# A nanobody against a Paenibacillus HNH motif protein

The starting design is a 115-residue nanobody modelled against a patch of loop and helices on an HNH endonuclease signature motif containing protein from Paenibacillus.

Target sequence: MTYFKYVDSLSGLVNYEPSSTTWKKVPNPTPWDSSKDRGAYITYYINTYGNPGWDWASYDIHHIKPREYGGGNEKSNLIPVPRSIHQQLITAWWNSYNKG

Starting design: QVQLVESGGGLVQAGGSLRLSCAASGFIEGVRRLAWYRQAPGKEREWVAAIIVLLDETKYADSVKGRFTISRDNAKNTVYLQMNSLKPEDTAVYYCYVLGSAEYWGQGTQVTVSA

The binder, numbered sequentially, lays CDR1 and CDR2 along the target loop running from Val7 to Val14. CDR3 meets the target's helical residues Tyr44, Tyr49, Lys75 and Ser76, while framework Tyr37 hydrogen-bonds to the backbone of target Thr48. All structures and outcomes here are computed, and none is measured in a laboratory. Each variant carries replacements in the binder and is compared with the baseline, the best design so far.

## The CDR1 arginines and CDR3

The first variant changes arginine 33 to tyrosine and glycine 100 to threonine. Arg33 hydrogen-bonds to the target's Leu10 backbone and lies against its Ser11 and Tyr49; Gly100 grazes target Ser76. With both in place, predicted binding is far weaker than for the baseline. No reliable pose emerges, so the cause is uncertain, though tyrosine may be unable to reproduce arginine's backbone bond.

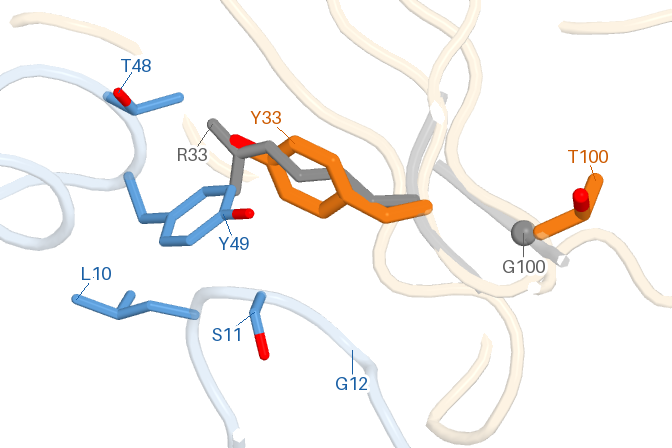
Arginine 33 to tyrosine and glycine 100 to threonine are overlaid on the baseline pose, with old side chains gray, new ones orange and target residues, including Leu10 and Tyr49, blue. Here and below, any dashes link polar atoms that lie close in one sampled model; the text goes by what most predictions agree on, which may be fewer bonds.

Leucine 55 to isoleucine, in CDR2, comes with glutamate 103 to glutamine, in CDR3. Leu55 touches target Val7 and Ser9, while Glu103 hydrogen-bonds to the target's Tyr44 and meets its Lys75. Evaluated for binding, the pair is predicted to be strongly unfavorable. The binder cannot be placed with confidence; losing a negative charge beside the lysine may contribute.

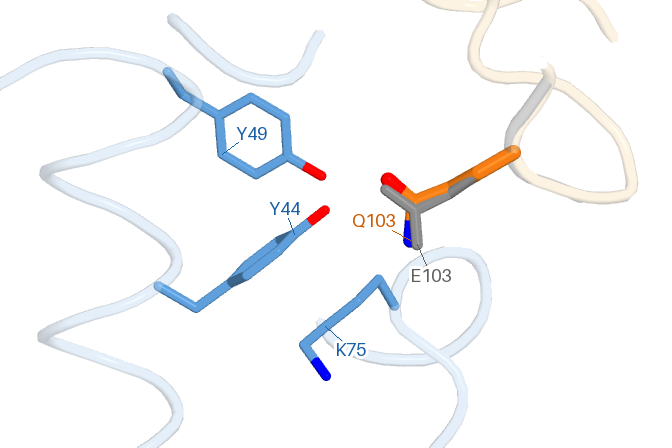
Glutamate 103 to glutamine, overlaid on the baseline pose near target Tyr44 and Lys75.

Next come arginine 32 to serine and glycine 100 to asparagine. Arg32 rests on target Gly12 and Leu13, and Gly100 skims target Ser76. The pair is likely a wash for predicted binding, and the baseline stays. Ser32 keeps both contacts and hydrogen-bonds to the target's Ser11 backbone, while Asn100 only brushes the target. The long arginine at 32 therefore seems dispensable.

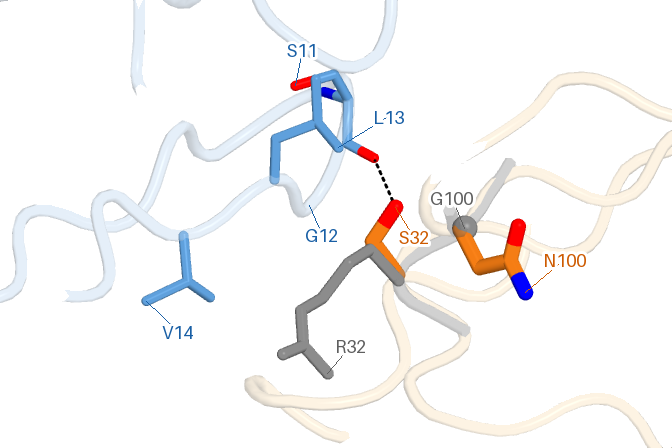
Arginine 32 to serine and glycine 100 to asparagine, with target Ser11, Gly12 and Leu13.

Within CDR3, leucine 99 to serine accompanies alanine 102 to leucine. Leu99 sits among target Ser11, Leu13, Tyr49 and Ser76, whereas Ala102 scarcely reaches that last serine. Swapping these in is expected to leave a weaker binder. Neither new residue holds a steady contact. Binder Tyr97, Ser101 and Glu103 lose interactions with the helices, while binder Trp47 gains target Tyr49 and Gly50, suggesting that the nanobody shifts as CDR3 loosens.

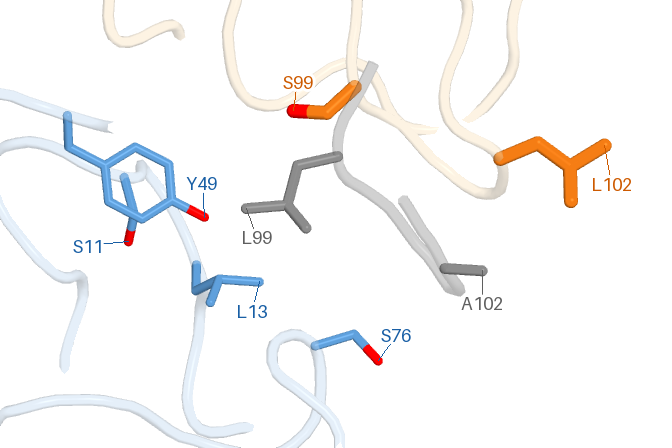
Leucine 99 to serine and alanine 102 to leucine, with target Leu13, Tyr49 and Ser76.

## The target loop and the surroundings of its Tyr49

Leucine 55 to methionine is paired with tyrosine 97 to proline. Leu55 covers target Val7 and Ser9, and Tyr97, in CDR3, leans on target Tyr49. With these in place, computed binding is much weaker than for the baseline. No dependable pose results. Proline removes both an aromatic ring and a backbone hydrogen-bond donor, which could unsettle the base of CDR3.

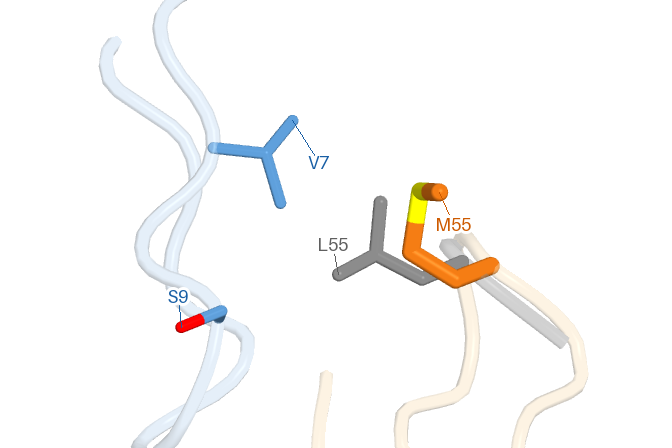
Leucine 55 to methionine, overlaid on the baseline pose near target Val7 and Ser9.

Another variant changes arginine 32 to methionine and isoleucine 52 to threonine. Arg32 contacts target Gly12 and Leu13; Ile52, in CDR2, contacts target Leu10. The computed verdict on binding is strongly unfavorable. The new contacts are uncertain, but the smaller, more polar threonine is plausibly a poorer partner for a leucine.

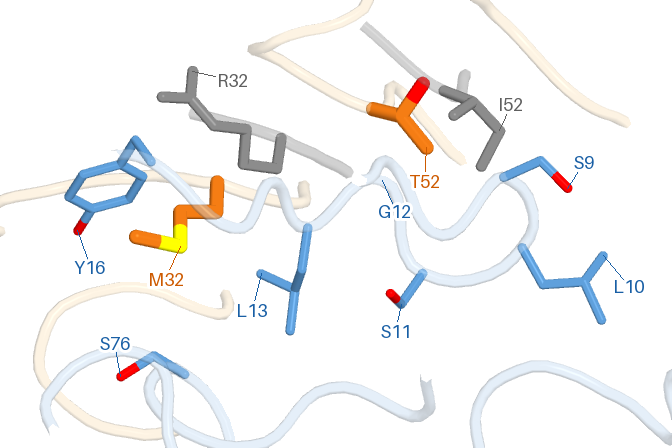
Arginine 32 to methionine and isoleucine 52 to threonine, with target Leu10, Gly12 and Leu13.

Arginine 32 to isoleucine and leucine 99 to phenylalanine alter two residues that both touch target Leu13, with Leu99 also reaching the helices. In the prediction, this is likely a large setback. There is no trustworthy pose to inspect, although a rigid ring may fit poorly where leucine sits between loop and helices.

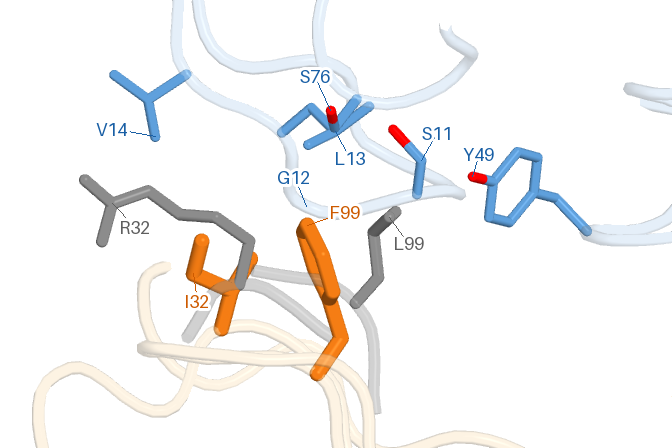
Arginine 32 to isoleucine and leucine 99 to phenylalanine, with target Leu13, Tyr49 and Ser76.

Valine 31 to isoleucine, in CDR1, joins leucine 54 to valine, in CDR2. Val31 has no lasting contact with the target, and Leu54 touches target Val14. Swapping them in is predicted to leave a far stronger binder, and this variant becomes the baseline. Ile31 still makes no steady contact, while Val54 touches target Val7 as well as Val14. The shorter side chain may seat CDR2 more closely, though the two replacements are not tested apart.

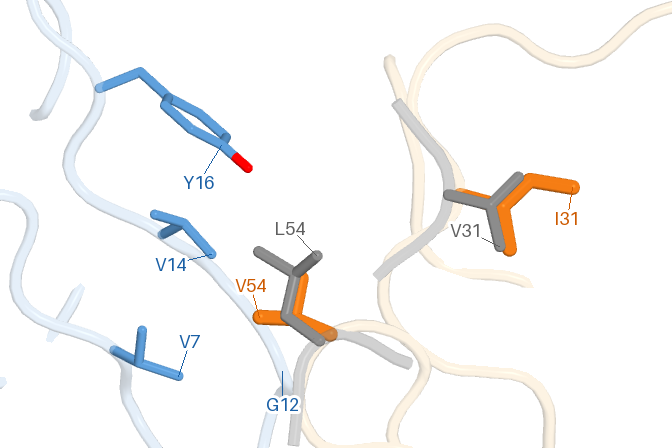
Leucine 54 to valine and valine 31 to isoleucine, with target Val7, Val14 and Tyr16.

Tyrosine 97 to tryptophan and serine 101 to threonine both enlarge CDR3 residues. In the new baseline, Tyr97 both touches and hydrogen-bonds to target Tyr49, and the Ser101 backbone bonds to target Ser76. With the pair in place, modelled binding is far weaker than for the baseline. The pose is unresolved. Tryptophan lacks the tyrosine hydroxyl, and either larger residue could crowd the helices.

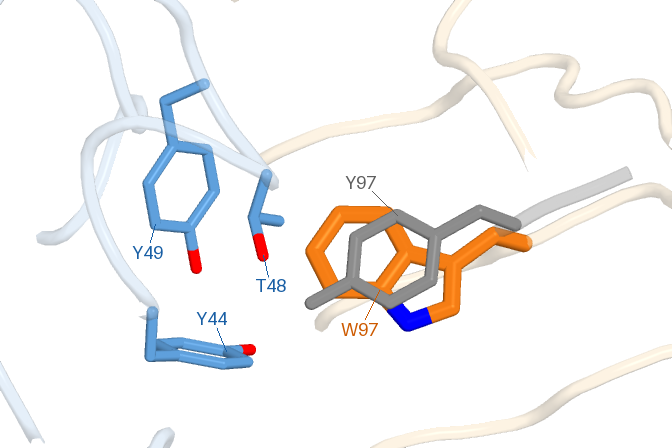
Tyrosine 97 to tryptophan, with target Tyr44, Thr48 and Tyr49.

Isoleucine 52 to methionine is combined with leucine 99 to glutamate. Ile52 lies on target Leu10, and Leu99 spans target Leu13 and Tyr49. The predicted effect on binding is judged strongly unfavorable. No convincing pose is found; burying a carboxylate between largely nonpolar side chains is a probable cost.

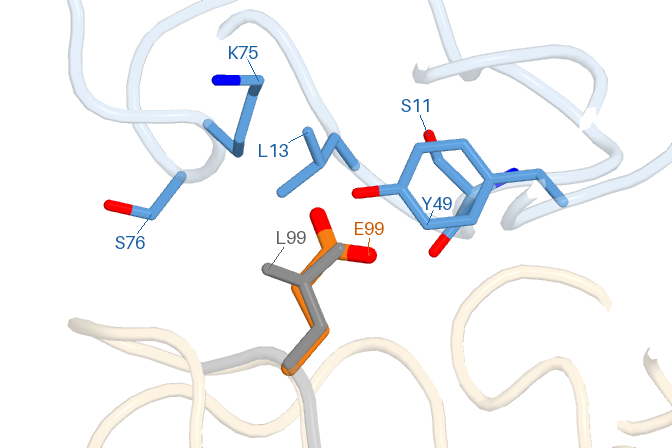
Leucine 99 to glutamate, overlaid on the baseline pose near target Leu13, Tyr49 and Ser76.

## CDR1 over target Gly12 and Leu13

Isoleucine 31 to valine restores the starting residue, alongside arginine 32 to alanine. Ile31 has no stable partner, while Arg32 now touches target Gly12, Leu13 and Tyr16. The pair is likely an improvement in predicted binding, and both are carried into the baseline along with Val54. Val31 makes no steady contact, and Ala32 keeps target Gly12 and Leu13 but gives up Tyr16. The contacts do not explain the gain, though alanine may spare the cost of immobilizing a long, charged side chain.

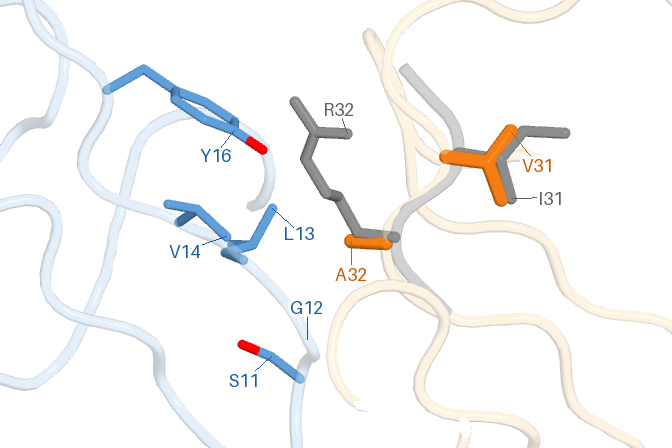
Arginine 32 to alanine and isoleucine 31 to valine, with target Gly12, Leu13 and Tyr16.

Alanine 32 to glutamine is then tried with arginine 33 to tyrosine. Ala32 sits over target Gly12 and Leu13, and Arg33 now hydrogen-bonds to the backbones of target Leu10 and Thr48. Swapping these in is expected to leave a much weaker binder. Again no reliable pose accompanies Tyr33, which fits the idea that arginine is needed to bridge loop and helix.

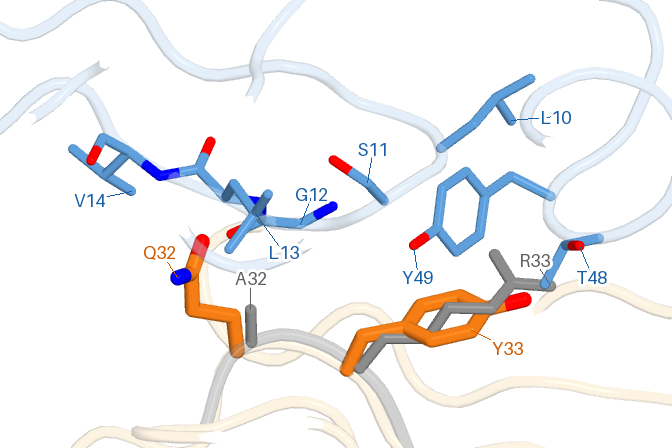
Arginine 33 to tyrosine and alanine 32 to glutamine, overlaid on the baseline pose near target Leu10, Leu13 and Thr48.

## The CDR2 edge and the middle of the interface

Leucine 55 to isoleucine returns, now with leucine 99 to glutamine. Leu55 touches target Val7 and Ser9; Leu99 touches target Ser11, Leu13, Tyr49 and Ser76. With both in place, predicted binding is far weaker than for the baseline. Ile55 keeps only target Ser9, as binder Val54 picks up target Val7. Gln99 retains the target's Leu13 and Ser76 and hydrogen-bonds to its Tyr49, but binder Tyr97 loses its hold on that tyrosine, and binder Glu103 no longer lies against target Tyr44. The new hydrogen bond apparently cannot repay these losses.

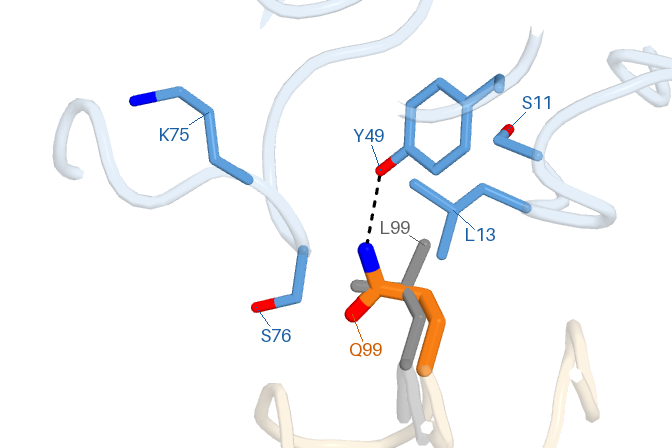
Leucine 99 to glutamine, with target Leu13, Tyr49 and Ser76.

Arginine 33 to asparagine accompanies lysine 59 to arginine. Arg33 links the backbones of target Leu10 and Thr48, and Lys59, in CDR2, rests on the same leucine. Assessed for binding, the pair is computed to be strongly unfavorable. The binder finds no clear placement. Asparagine can donate hydrogen bonds but is probably too short to span both sites.

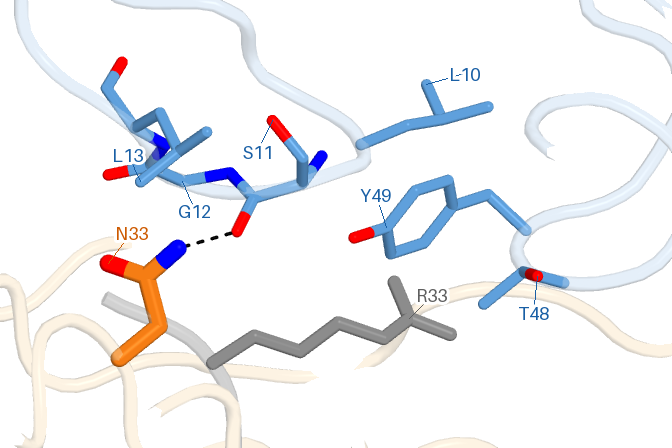
Arginine 33 to asparagine, with target Leu10, Thr48 and Tyr49.

Leucine 55 to asparagine and alanine 102 to threonine introduce polar side chains. Leu55 lies across target Val7 and Ser9, and Ala102 just brushes target Ser76. This is likely a setback for modelled binding. Thr102 remains as marginal as the alanine, while Asn55 holds no steady contact, so the lost leucine packing is the more plausible cause.

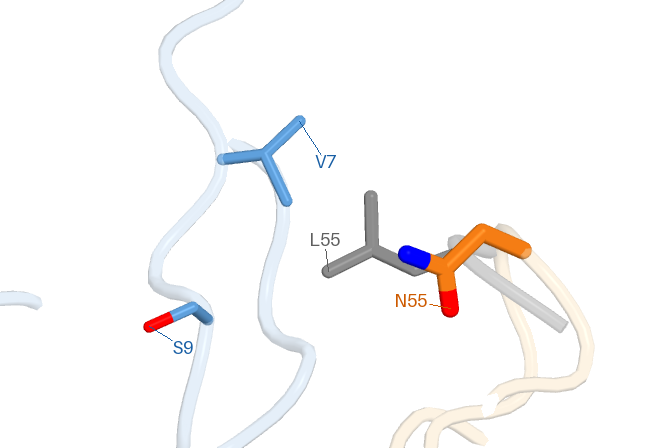
Leucine 55 to asparagine, with target Val7 and Ser9.

Leucine 55 to tryptophan and leucine 99 to phenylalanine put aromatic rings where one leucine meets target Val7 and Ser9 and the other joins loop to helices. Swapping them in is predicted to leave a far weaker binder. Trp55 occupies a different patch, hydrogen-bonding to the backbones of target Tyr16 and Glu17 and touching target Glu17, Pro18, Trp23, Ile64, Lys65 and Trp94. Phe99 meets only target Gly12 and Leu13. Binder Tyr97 leaves target Tyr49, and binder Glu103 loses its packing against target Tyr44. The tryptophan's extensive contacts seem to belong to a displaced pose that sacrifices much of the grip on the helices.

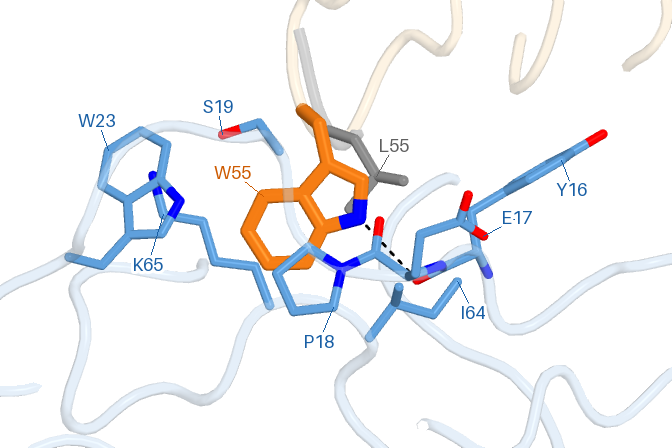
Leucine 55 to tryptophan, with the baseline binder overlaid on the variant's pose near target Tyr16, Glu17 and Trp23.

Alanine 32 to asparagine is paired with arginine 33 to glycine. Ala32 contacts target Gly12 and Leu13, while Arg33 makes its backbone bonds and lies against target Ser11 and Tyr49. With these in place, computed binding is much weaker than for the baseline. No credible pose appears, plausibly because glycine removes the bridging side chain and makes CDR1 more flexible.

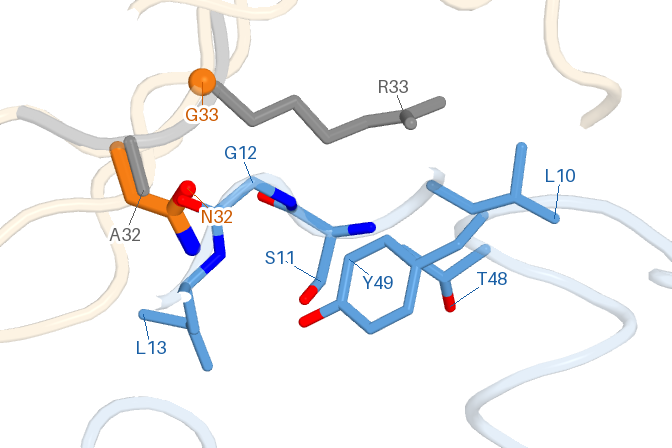
Alanine 32 to asparagine and arginine 33 to glycine, overlaid on the baseline pose near target Leu10, Thr48 and Tyr49.

## The interface as a whole

The best design differs from the start by arginine 32 to alanine and leucine 54 to valine. It is predicted to bind far better than the start, through a confidently modelled interface.

Final design: QVQLVESGGGLVQAGGSLRLSCAASGFIEGVARLAWYRQAPGKEREWVAAIIVVLDETKYADSVKGRFTISRDNAKNTVYLQMNSLKPEDTAVYYCYVLGSAEYWGQGTQVTVSA

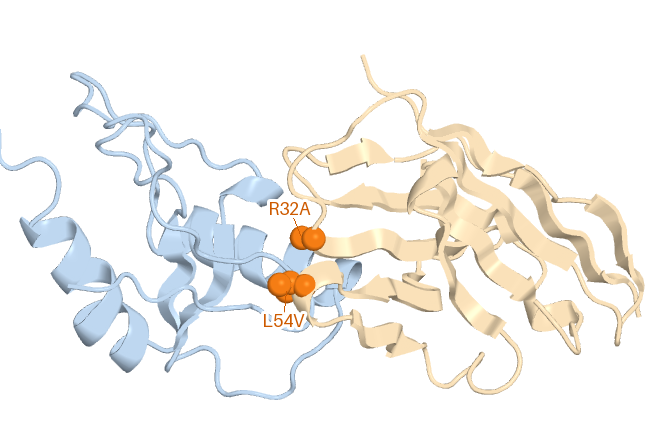
The final complex, with the target pale blue, the binder pale orange and the side chains that differ from the start as orange spheres.

The predictions favor a binder that holds the target's loop and helices together. Because every variant changes two positions, the preference at any one is an inference. At the center, the favored residues are arginine at binder position 33, long enough to bond with the backbones of target Leu10 and Thr48, and leucine at 99, fitted between target Leu13 and Tyr49. Binder Tyr37, Tyr97, Glu103 and the Ser101 backbone add hydrogen bonds to the helices, although Tyr37 is never varied.

Along the target loop, the predictions favor modest nonpolar side chains on the binder: alanine at 32, isoleucine at 52, valine at 54 and leucine at 55, with Lys59 helping to cover target Leu10. Serine also appears tolerated at 32. They disfavor a short or aromatic residue at 33, polar or aromatic residues at 55 and 99, and a charge at 99. Even conservative replacements at 55, 59, 101 and 103 occur only in variants predicted to bind far worse. The favored course is to preserve the central bridge and the CDR3 contacts while keeping positions 32 and 54 compact.